Target, DNA polymerase III subunit beta (possibly a single domain): MHLACAKDDLRPIMACIYFKNGFAYATDGYILARNRIDECSTLQECDIQALDGKLLHANFFKDMLKYDDILISDEGIECHKGDEKAFFYFSQFTKFPDVDKVLQEALNLPAVPMPQISFDTRLLLKLSKALYGFDKCTATFKGTNNPIVFDSIEDCGSIGIMIPYKS

Starting design, a 64-residue minibinder: QRRLNKDPFDTAEEQAAYYDEVEKELNPFDNDPEFLEEHAEEQERFLSLFFESDEEMDRYFAEQ

Predicted starting complex, target first:
Amino acid sequence: MHLACAKDDLRPIMACIYFKNGFAYATDGYILARNRIDECSTLQECDIQALDGKLLHANFFKDMLKYDDILISDEGIECHKGDEKAFFYFSQFTKFPDVDKVLQEALNLPAVPMPQISFDTRLLLKLSKALYGFDKCTATFKGTNNPIVFDSIEDCGSIGIMIPYKS
Amino acid sequence: QRRLNKDPFDTAEEQAAYYDEVEKELNPFDNDPEFLEEHAEEQERFLSLFFESDEEMDRYFAEQ
């Protein structure tokens, strides 16, 4: 998921993964990725609730991948691998962009028949690597000025959007 | 075991190595100033999904 976060310093809050209502969101200002936490993680419901409203920097998410087990607290995440321990603090930004509103508006837009559509394949590659269960997807086109919506075939709650490229 | 990322890897080490290789594949364009310049309009159109004006957007990120 961290692969969909911003890599630059222009908008620091967008370098974070946002956890809300059982979903994890990431955006870099070109794509938006949403995964369902109970599908993409081995967390229990109490862990998912402890994440709600939290922001985790993409670099910390990446660094946590090597650990075997985690414990979620209000301040951050404690990670364990044998006797090795690490602690990763949640980011203290105040409000992530309204990703759910944007996603719902994109989903509610009518499909538009399009004989051709242009997009950057590198953005699709990034999106495909950030989304859980995304080997196959359905792409829905909503016009050149609106997002392309990508739904996972696996019905795992993974959804992505990106803006078509204007040629 | 409680982990943030569930995937088909047998070990956490294999998972971490996979994402290191994926980042190497993506890194050339993520750090490319030419890519950023070429897609500035697309980024503005994308961010306009969240904000009604450039002023609102600039204020929002300045307040973080």

The binder's N-terminal loop runs past target Thr42 and Asp68, and helix 1 lies against target Leu3 and Leu65. Helix 2 covers a largely nonpolar patch around target Tyr30, Ile161 and Ile163, while helix 3 meets the loop carrying target Pro97. All structures and effects on binding described here come from computation, not experiment.

## Mutant 1

The binder takes arginine in place of Gln1, which touches target Thr42 and Asp68, and threonine in place of Ala12, which rests on target Lys66. For binding, the pair is predicted to be inconsequential, and the starting design remains the running best. Arg1 forms a salt bridge with target Asp68 and Thr12 hydrogen-bonds to the backbone of target Lys66, without evident gain.

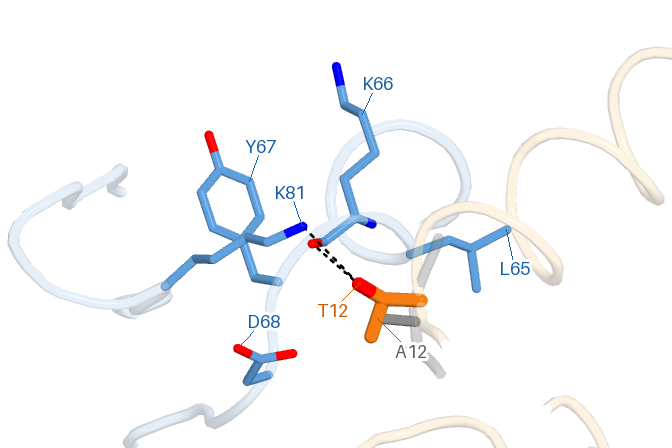
Threonine (orange) in place of Ala12 (gray), with target Lys66, Asp68 and Lys81 in blue. Dashes in these pictures mark polar contacts in a single prediction; the text counts only contacts that most of the models share.

## Mutant 2

Aspartate goes in place of Phe46, which sits against target Gly29 through Leu32, Ile161 and Ile163, and lysine in place of Glu63, which grazes target Thr94. The predicted outcome is a greatly destabilized complex. No reliable pose emerges; burying a charge in the nonpolar patch is a likely cause.

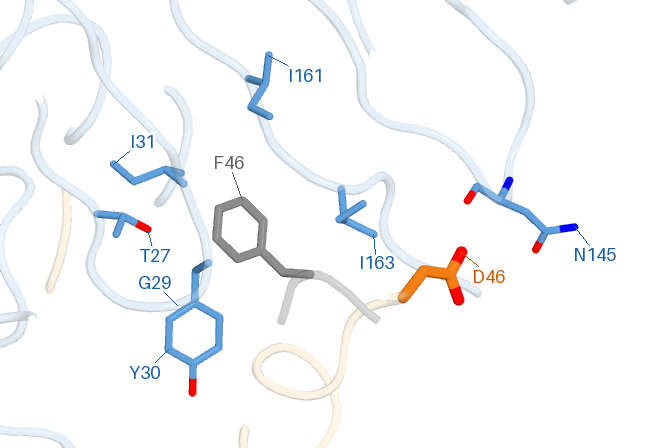
Aspartate in place of Phe46, overlaid on the earlier pose near target Tyr30, Ile31 and Ile163.

## Mutant 3

Helix 1 takes glutamate in place of Asn27, which has no steady partner, and serine in place of Asp30, which touches target Lys7 and pairs with target Lys126. Predicted affinity holds steady, and neither replacement is kept. Ser30 only brushes those lysines, suggesting that the salt bridge is dispensable.

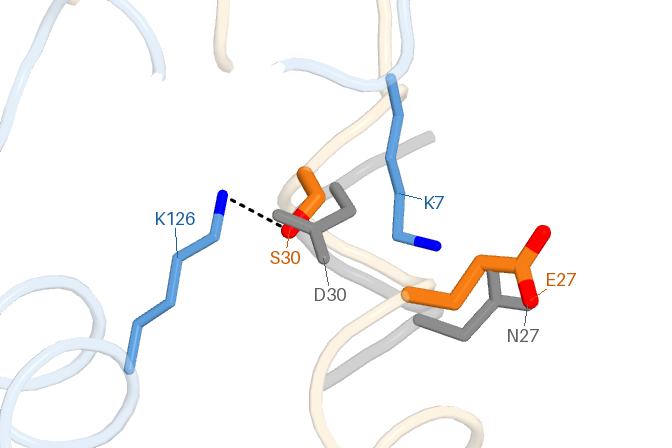
Serine in place of Asp30 and glutamate in place of Asn27, with target Lys7 and Lys126.

## Mutant 4

Aspartate stands in place of Glu23, which contacts target Leu3 and Lys62, and phenylalanine in place of Tyr60, which hydrogen-bonds to the target backbone at Lys95 and Phe96. The modelled interface binds no differently, so the running best stands. Asp23 pairs with target Lys7 and Lys62, and Phe60 lies along target Lys95 through Pro97, perhaps offsetting the lost contacts.

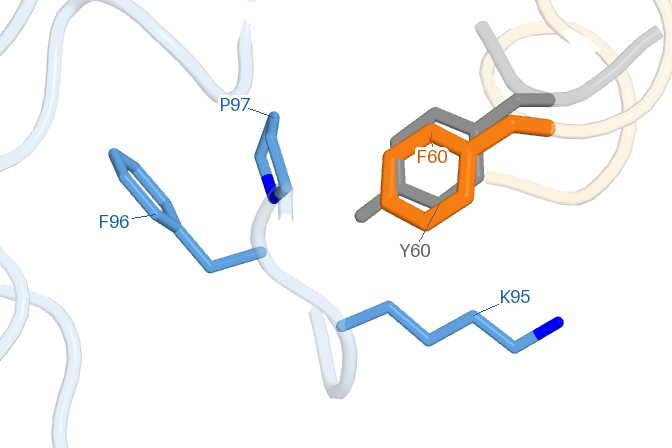
Phenylalanine in place of Tyr60, beside target Lys95, Phe96 and Pro97.

## Mutant 5

Arginine goes in place of Phe46, on the nonpolar patch, and proline in place of Glu63, near target Thr94. If these replacements were made, binding would probably be severely compromised. The binder finds no dependable pose. Charge likely suits the patch poorly, and proline may also disturb the end of helix 3.

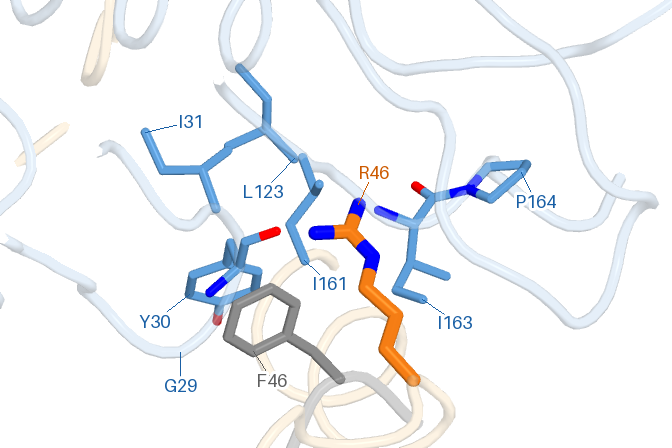
Arginine in place of Phe46, overlaid on the earlier pose near target Tyr30, Ile161 and Ile163.

## Mutant 6

Asparagine in place of His39, which contacts target Tyr30, Asp120 and Tyr165, accompanies phenylalanine in place of Tyr60, beside target Pro97. The pair is predicted to benefit binding, and this mutant becomes the running best. Asn39 keeps the hydrogen bond to target Asp120, Phe60 and binder Phe51 rest on target Pro97, and binder Glu63 pairs with target Lys95. Mutant 4 also carries Phe60, which hints at a role for Asn39 without isolating it.

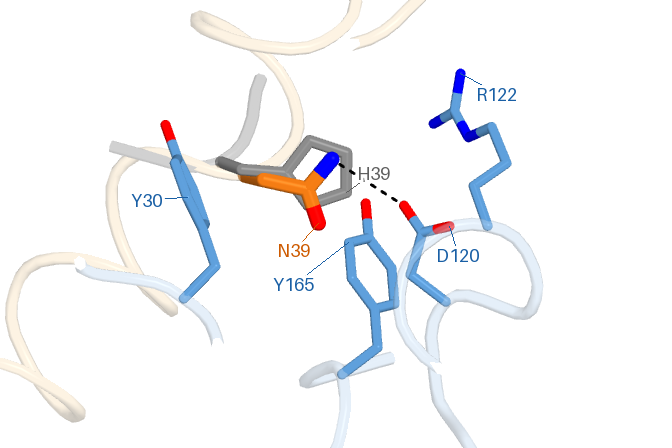
Asparagine in place of His39, with target Tyr30, Asp120 and Tyr165.

## Mutant 7

Helix 2 takes aspartate in place of Phe35, which lies against target Tyr30, Arg122 and Leu123, and leucine in place of Arg45, which hydrogen-bonds to the target backbone at Thr144 and Pro164. The computed outcome is a destabilized complex. Asp35 pairs with target Arg122 and Leu45 touches target Asn145 and Ile163, apparently too little to repay the lost packing and hydrogen bonds.

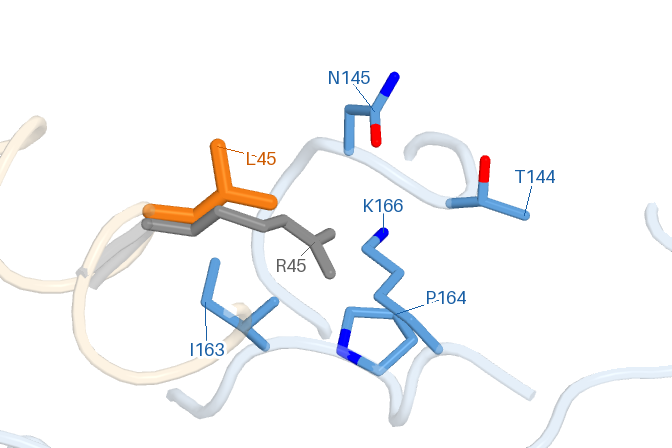
Leucine in place of Arg45, among target Thr144, Asn145, Ile163 and Pro164.

## Mutant 8

Arginine in place of Gln1, beside target Asp68, and threonine in place of Ala12, on target Lys66, are now tried on the newer running best. Predicted affinity is essentially unchanged, and neither is kept. The salt bridge and hydrogen bond of mutant 1 reappear, perhaps worth little in competition with water.

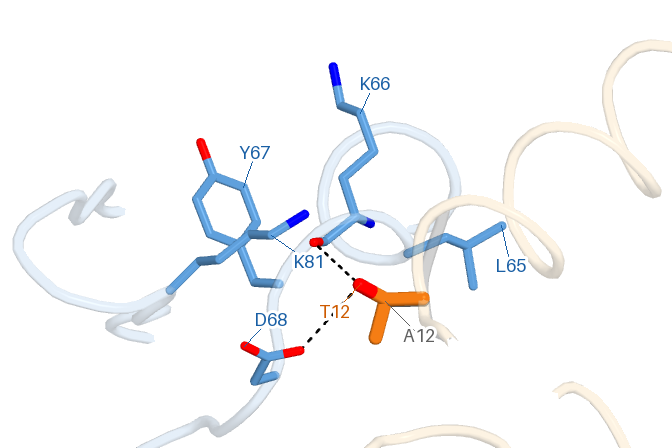
Threonine in place of Ala12, near target Lys66 and Asp68.

## Mutant 9

Arginine in place of Gln1, next to target Thr42 and Asp68, joins glutamate in place of Asn27, which now grazes target Lys7. The interface is expected to bind no differently, and the running best stays. Arg1 again pairs with target Asp68, while Glu27 finds no lasting partner.

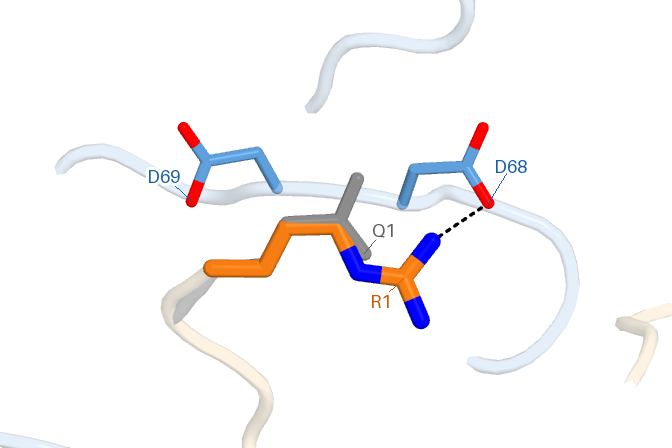
Arginine in place of Gln1, beside target Asp68 and Asp69.

## Mutant 10

Methionine goes in place of Phe46, on the nonpolar patch, and tyrosine in place of binder Phe61, which contacts target Arg11, Ile13, Met14 and Pro97. With these replacements, binding would probably be compromised. Met46 gains target Met162 but loses target Tyr30 and Leu32, and Tyr61 loses target Met14 and Pro97. Poorer nonpolar packing at either site could be responsible.

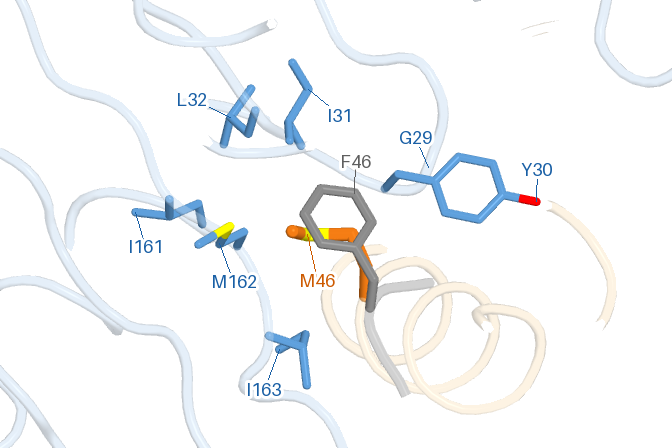
Methionine in place of Phe46, with target Tyr30, Leu32, Met162 and Ile163.

## Mutant 11

The binder takes glutamine in place of Leu47, which brushes target Arg11 and Gly29, and glutamate in place of Phe60, which lies along target Lys95 through Pro97. For binding, this is predicted to be very harmful. No trustworthy pose results, plausibly because a carboxylate cannot stand in for a ring against that loop.

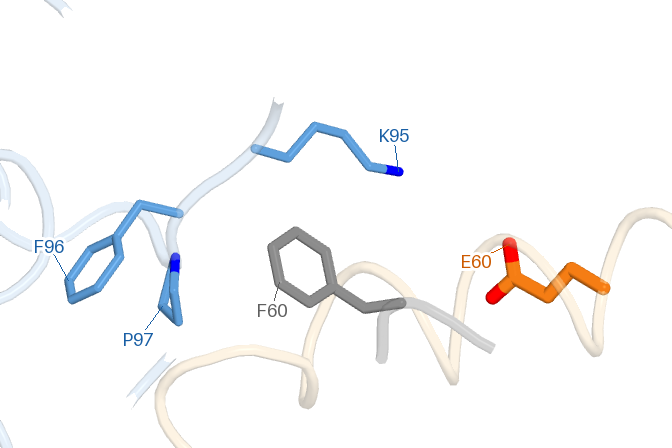
Glutamate in place of Phe60, overlaid on the earlier pose near target Lys95, Phe96 and Pro97.

## Mutant 12

Arginine in place of Gln1, which touches target Thr42 and Asp68, comes with glycine in place of Asp7, a loop residue without steady target contact. The predicted outcome is a stabilized complex, and both replacements are carried forward. Arg1 keeps the glutamine's contacts, Gly7 makes none, and binder Arg3 gains a hydrogen bond to the backbone of target Asp68. Since Arg1 brings no gain in earlier pairings, glycine may be helping the loop settle.

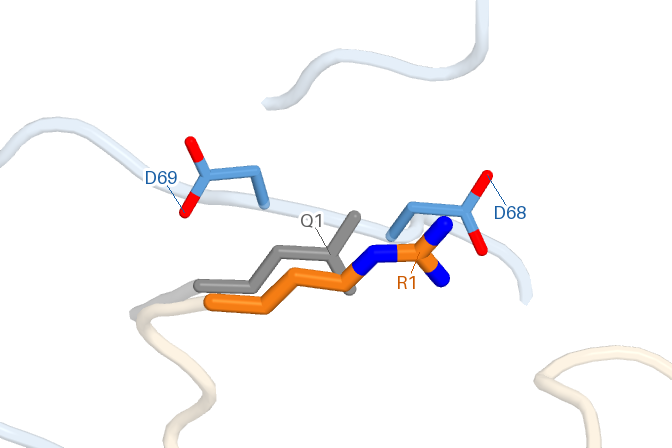
Arginine in place of Gln1, with target Asp68 and Asp69.

## Mutant 13

Helix 1 takes threonine in place of Ala12, on target Lys66, with glutamate in place of Asn27 and lysine in place of Pro28, neither in steady contact. Predicted affinity improves, and all three enter the running best. Thr12 hydrogen-bonds to target Lys81 and the backbone of target Lys66, while Glu27 and Lys28 remain unengaged. Removing proline may steady the helix, but no replacement is isolated.

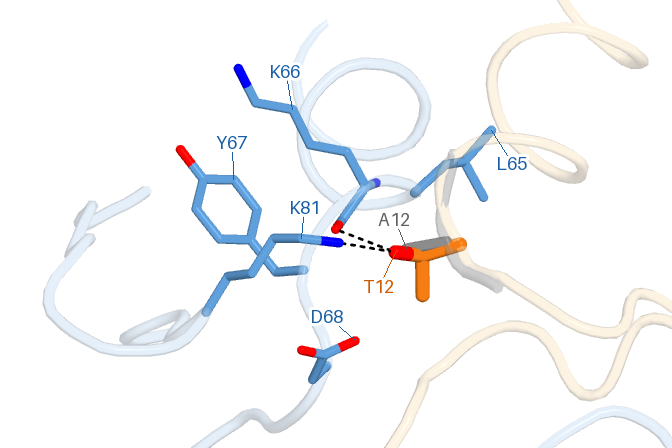
Threonine in place of Ala12, with target Lys66 and Lys81.

## Mutant 14

Lysine stands in place of Gln15, which hydrogen-bonds to the backbone of target Leu65, and histidine in place of Glu42, which does likewise at target Lys166. The pair is predicted to harm binding. Lys15 still touches target Leu65, and His42 meets target Ile163 and Tyr165. Both hydrogen bonds disappear, as does that from binder Asn39 to target Asp120, which may explain the decline.

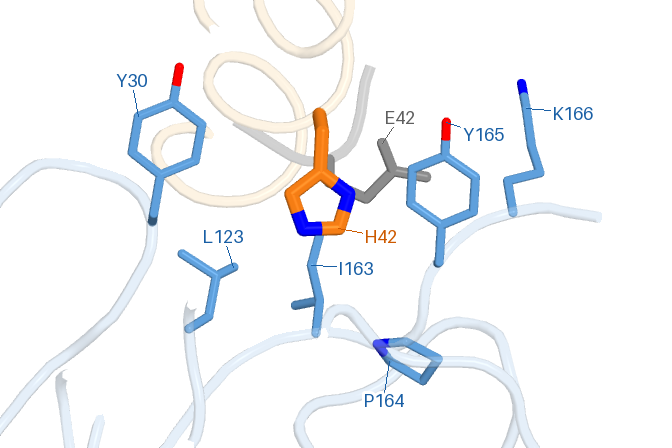
Histidine in place of Glu42, near target Ile163, Tyr165 and Lys166.

## Mutant 15

Tryptophan goes in place of Arg2, which pairs with target Asp47 and bonds through its backbone to target Asp69 and Ile70, and also in place of binder Phe61, against target Met14 and Pro97. The computed outcome is a strongly destabilized complex. Trp61 retains the old contacts, whereas Trp2 only skims target Thr42 and Asp68, so lost N-terminal anchoring seems the likelier cause.

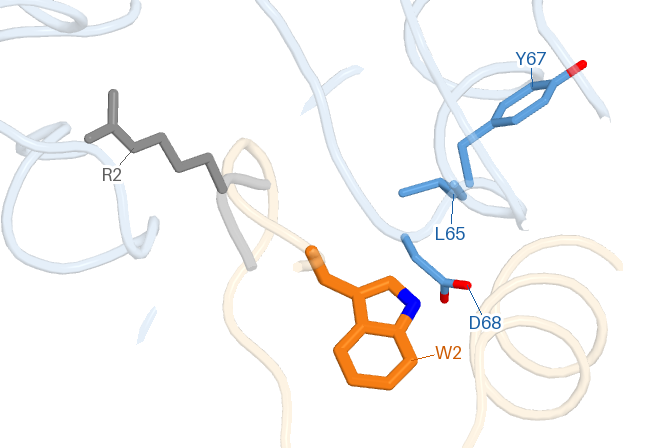
Tryptophan in place of Arg2, with the old binder overlaid on the new pose near target Leu65, Tyr67 and Asp68.

## Mutant 16

The N-terminal loop takes methionine in place of Arg1, whose backbone bonds to target Thr42, Asp68 and Asp69, and phenylalanine in place of Leu4, nestled against target Phe61, Met64 and Ile70. The modelled interface binds worse. Phe4 reaches further, to target Phe19, Leu51 and Ile77 among others, but Met1 keeps only the hydrogen bond to target Thr42. Crowding or weaker backbone pairing may outweigh the added contact.

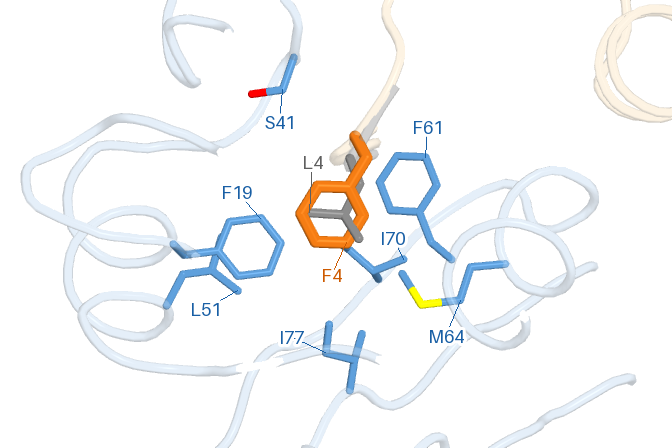
Phenylalanine in place of Leu4, among target Phe19, Phe61, Met64 and Ile70.

## Mutant 17

Glutamate goes in place of Phe35, against target Tyr30, Arg122 and Leu123, and tryptophan in place of Phe46, on the nonpolar patch. If both were made, binding would probably be badly compromised. Glu35 trades its packing for a salt bridge to target Arg122, and Trp46 extends to target Val102 and Pro147. The missing ring, the added bulk or both may unsettle helix 2.

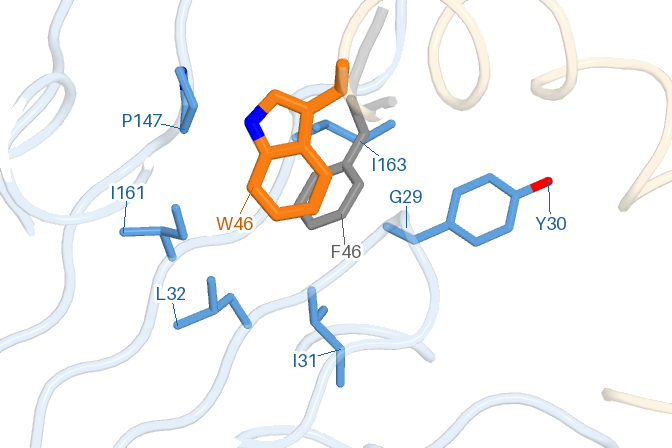
Tryptophan in place of Phe46, with target Tyr30, Pro147 and Ile163.

## Mutant 18

Lysine stands in place of Arg1, bonded to target Thr42, Asp68 and Asp69, and leucine in place of Phe35, on target Tyr30, Arg122 and Leu123. For binding, the pair is expected to be harmful. Lys1 loses the hydrogen bonds to both aspartates, and Leu35 reaches only target Arg122, suggesting that nonpolar character alone may not suffice there.

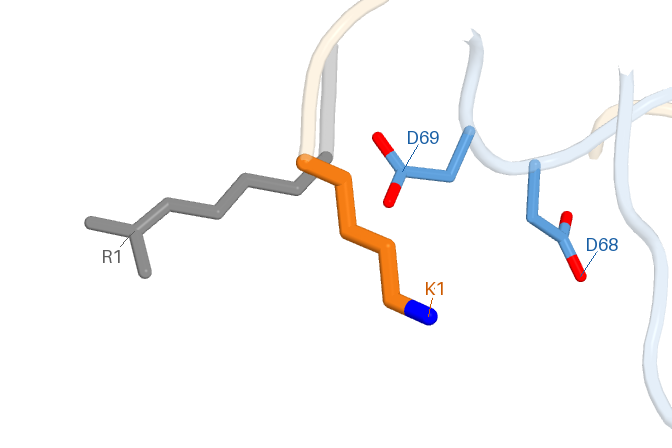
Lysine in place of Arg1, beside target Asp68 and Asp69.

## Mutant 19

The binder takes alanine in place of Thr12, methionine in place of Gln15 and lysine in place of Glu42; the old residues hydrogen-bond to the target backbone at Lys66, Leu65 and Lys166, respectively. The predicted outcome is a greatly destabilized complex. Those bonds vanish, and Lys42 pairs with target Asp120 but approaches the like charge of target Arg122. The lost bonds and the repulsion may both contribute.

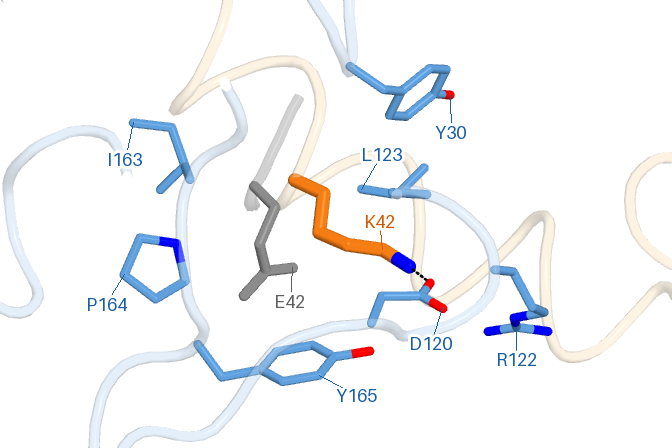
Lysine in place of Glu42, near target Asp120, Arg122 and Tyr165.

## The final design and what the target favors

The overall best is mutant 13: RRRLNKGPFDTTEEQAAYYDEVEKELEKFDNDPEFLEENAEEQERFLSLFFESDEEMDRFFAEQ

It differs from the start by Arg1, Gly7, Thr12, Glu27, Lys28, Asn39 and Phe60, and is predicted to bind far better, with a confidently modelled interface.

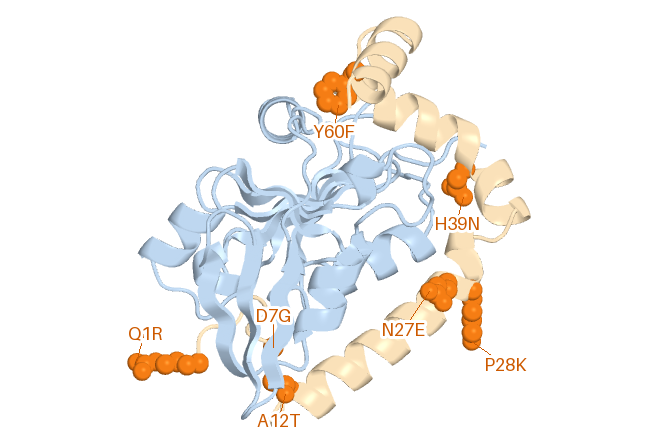
The final complex, with the target pale blue, the binder pale orange and side chains that differ from the start as orange spheres.

The predictions favor a binder built around well-fitted phenylalanines: Phe46 on the patch at target Ile161 and Ile163, Phe35 against target Tyr30 and Leu123, and Phe60 and Phe61 around target Pro97. At the N-terminus, they favor Arg2 paired with target Asp47, an intact set of backbone hydrogen bonds and a leucine-sized residue at binder position 4. Polar side chains that reach the target backbone suit binder positions 12, 15, 42 and 45, and asparagine suits position 39, opposite target Asp120. Away from the interface, glycine at binder position 7 and the absence of proline at 28 may help.

Because the replacements come in groups, these preferences are inferences. The predictions argue against putting charge at binder positions 35, 46 or 60, enlarging residues 2, 4 or 46 for extra contact, or giving up aromatic packing to gain a salt bridge.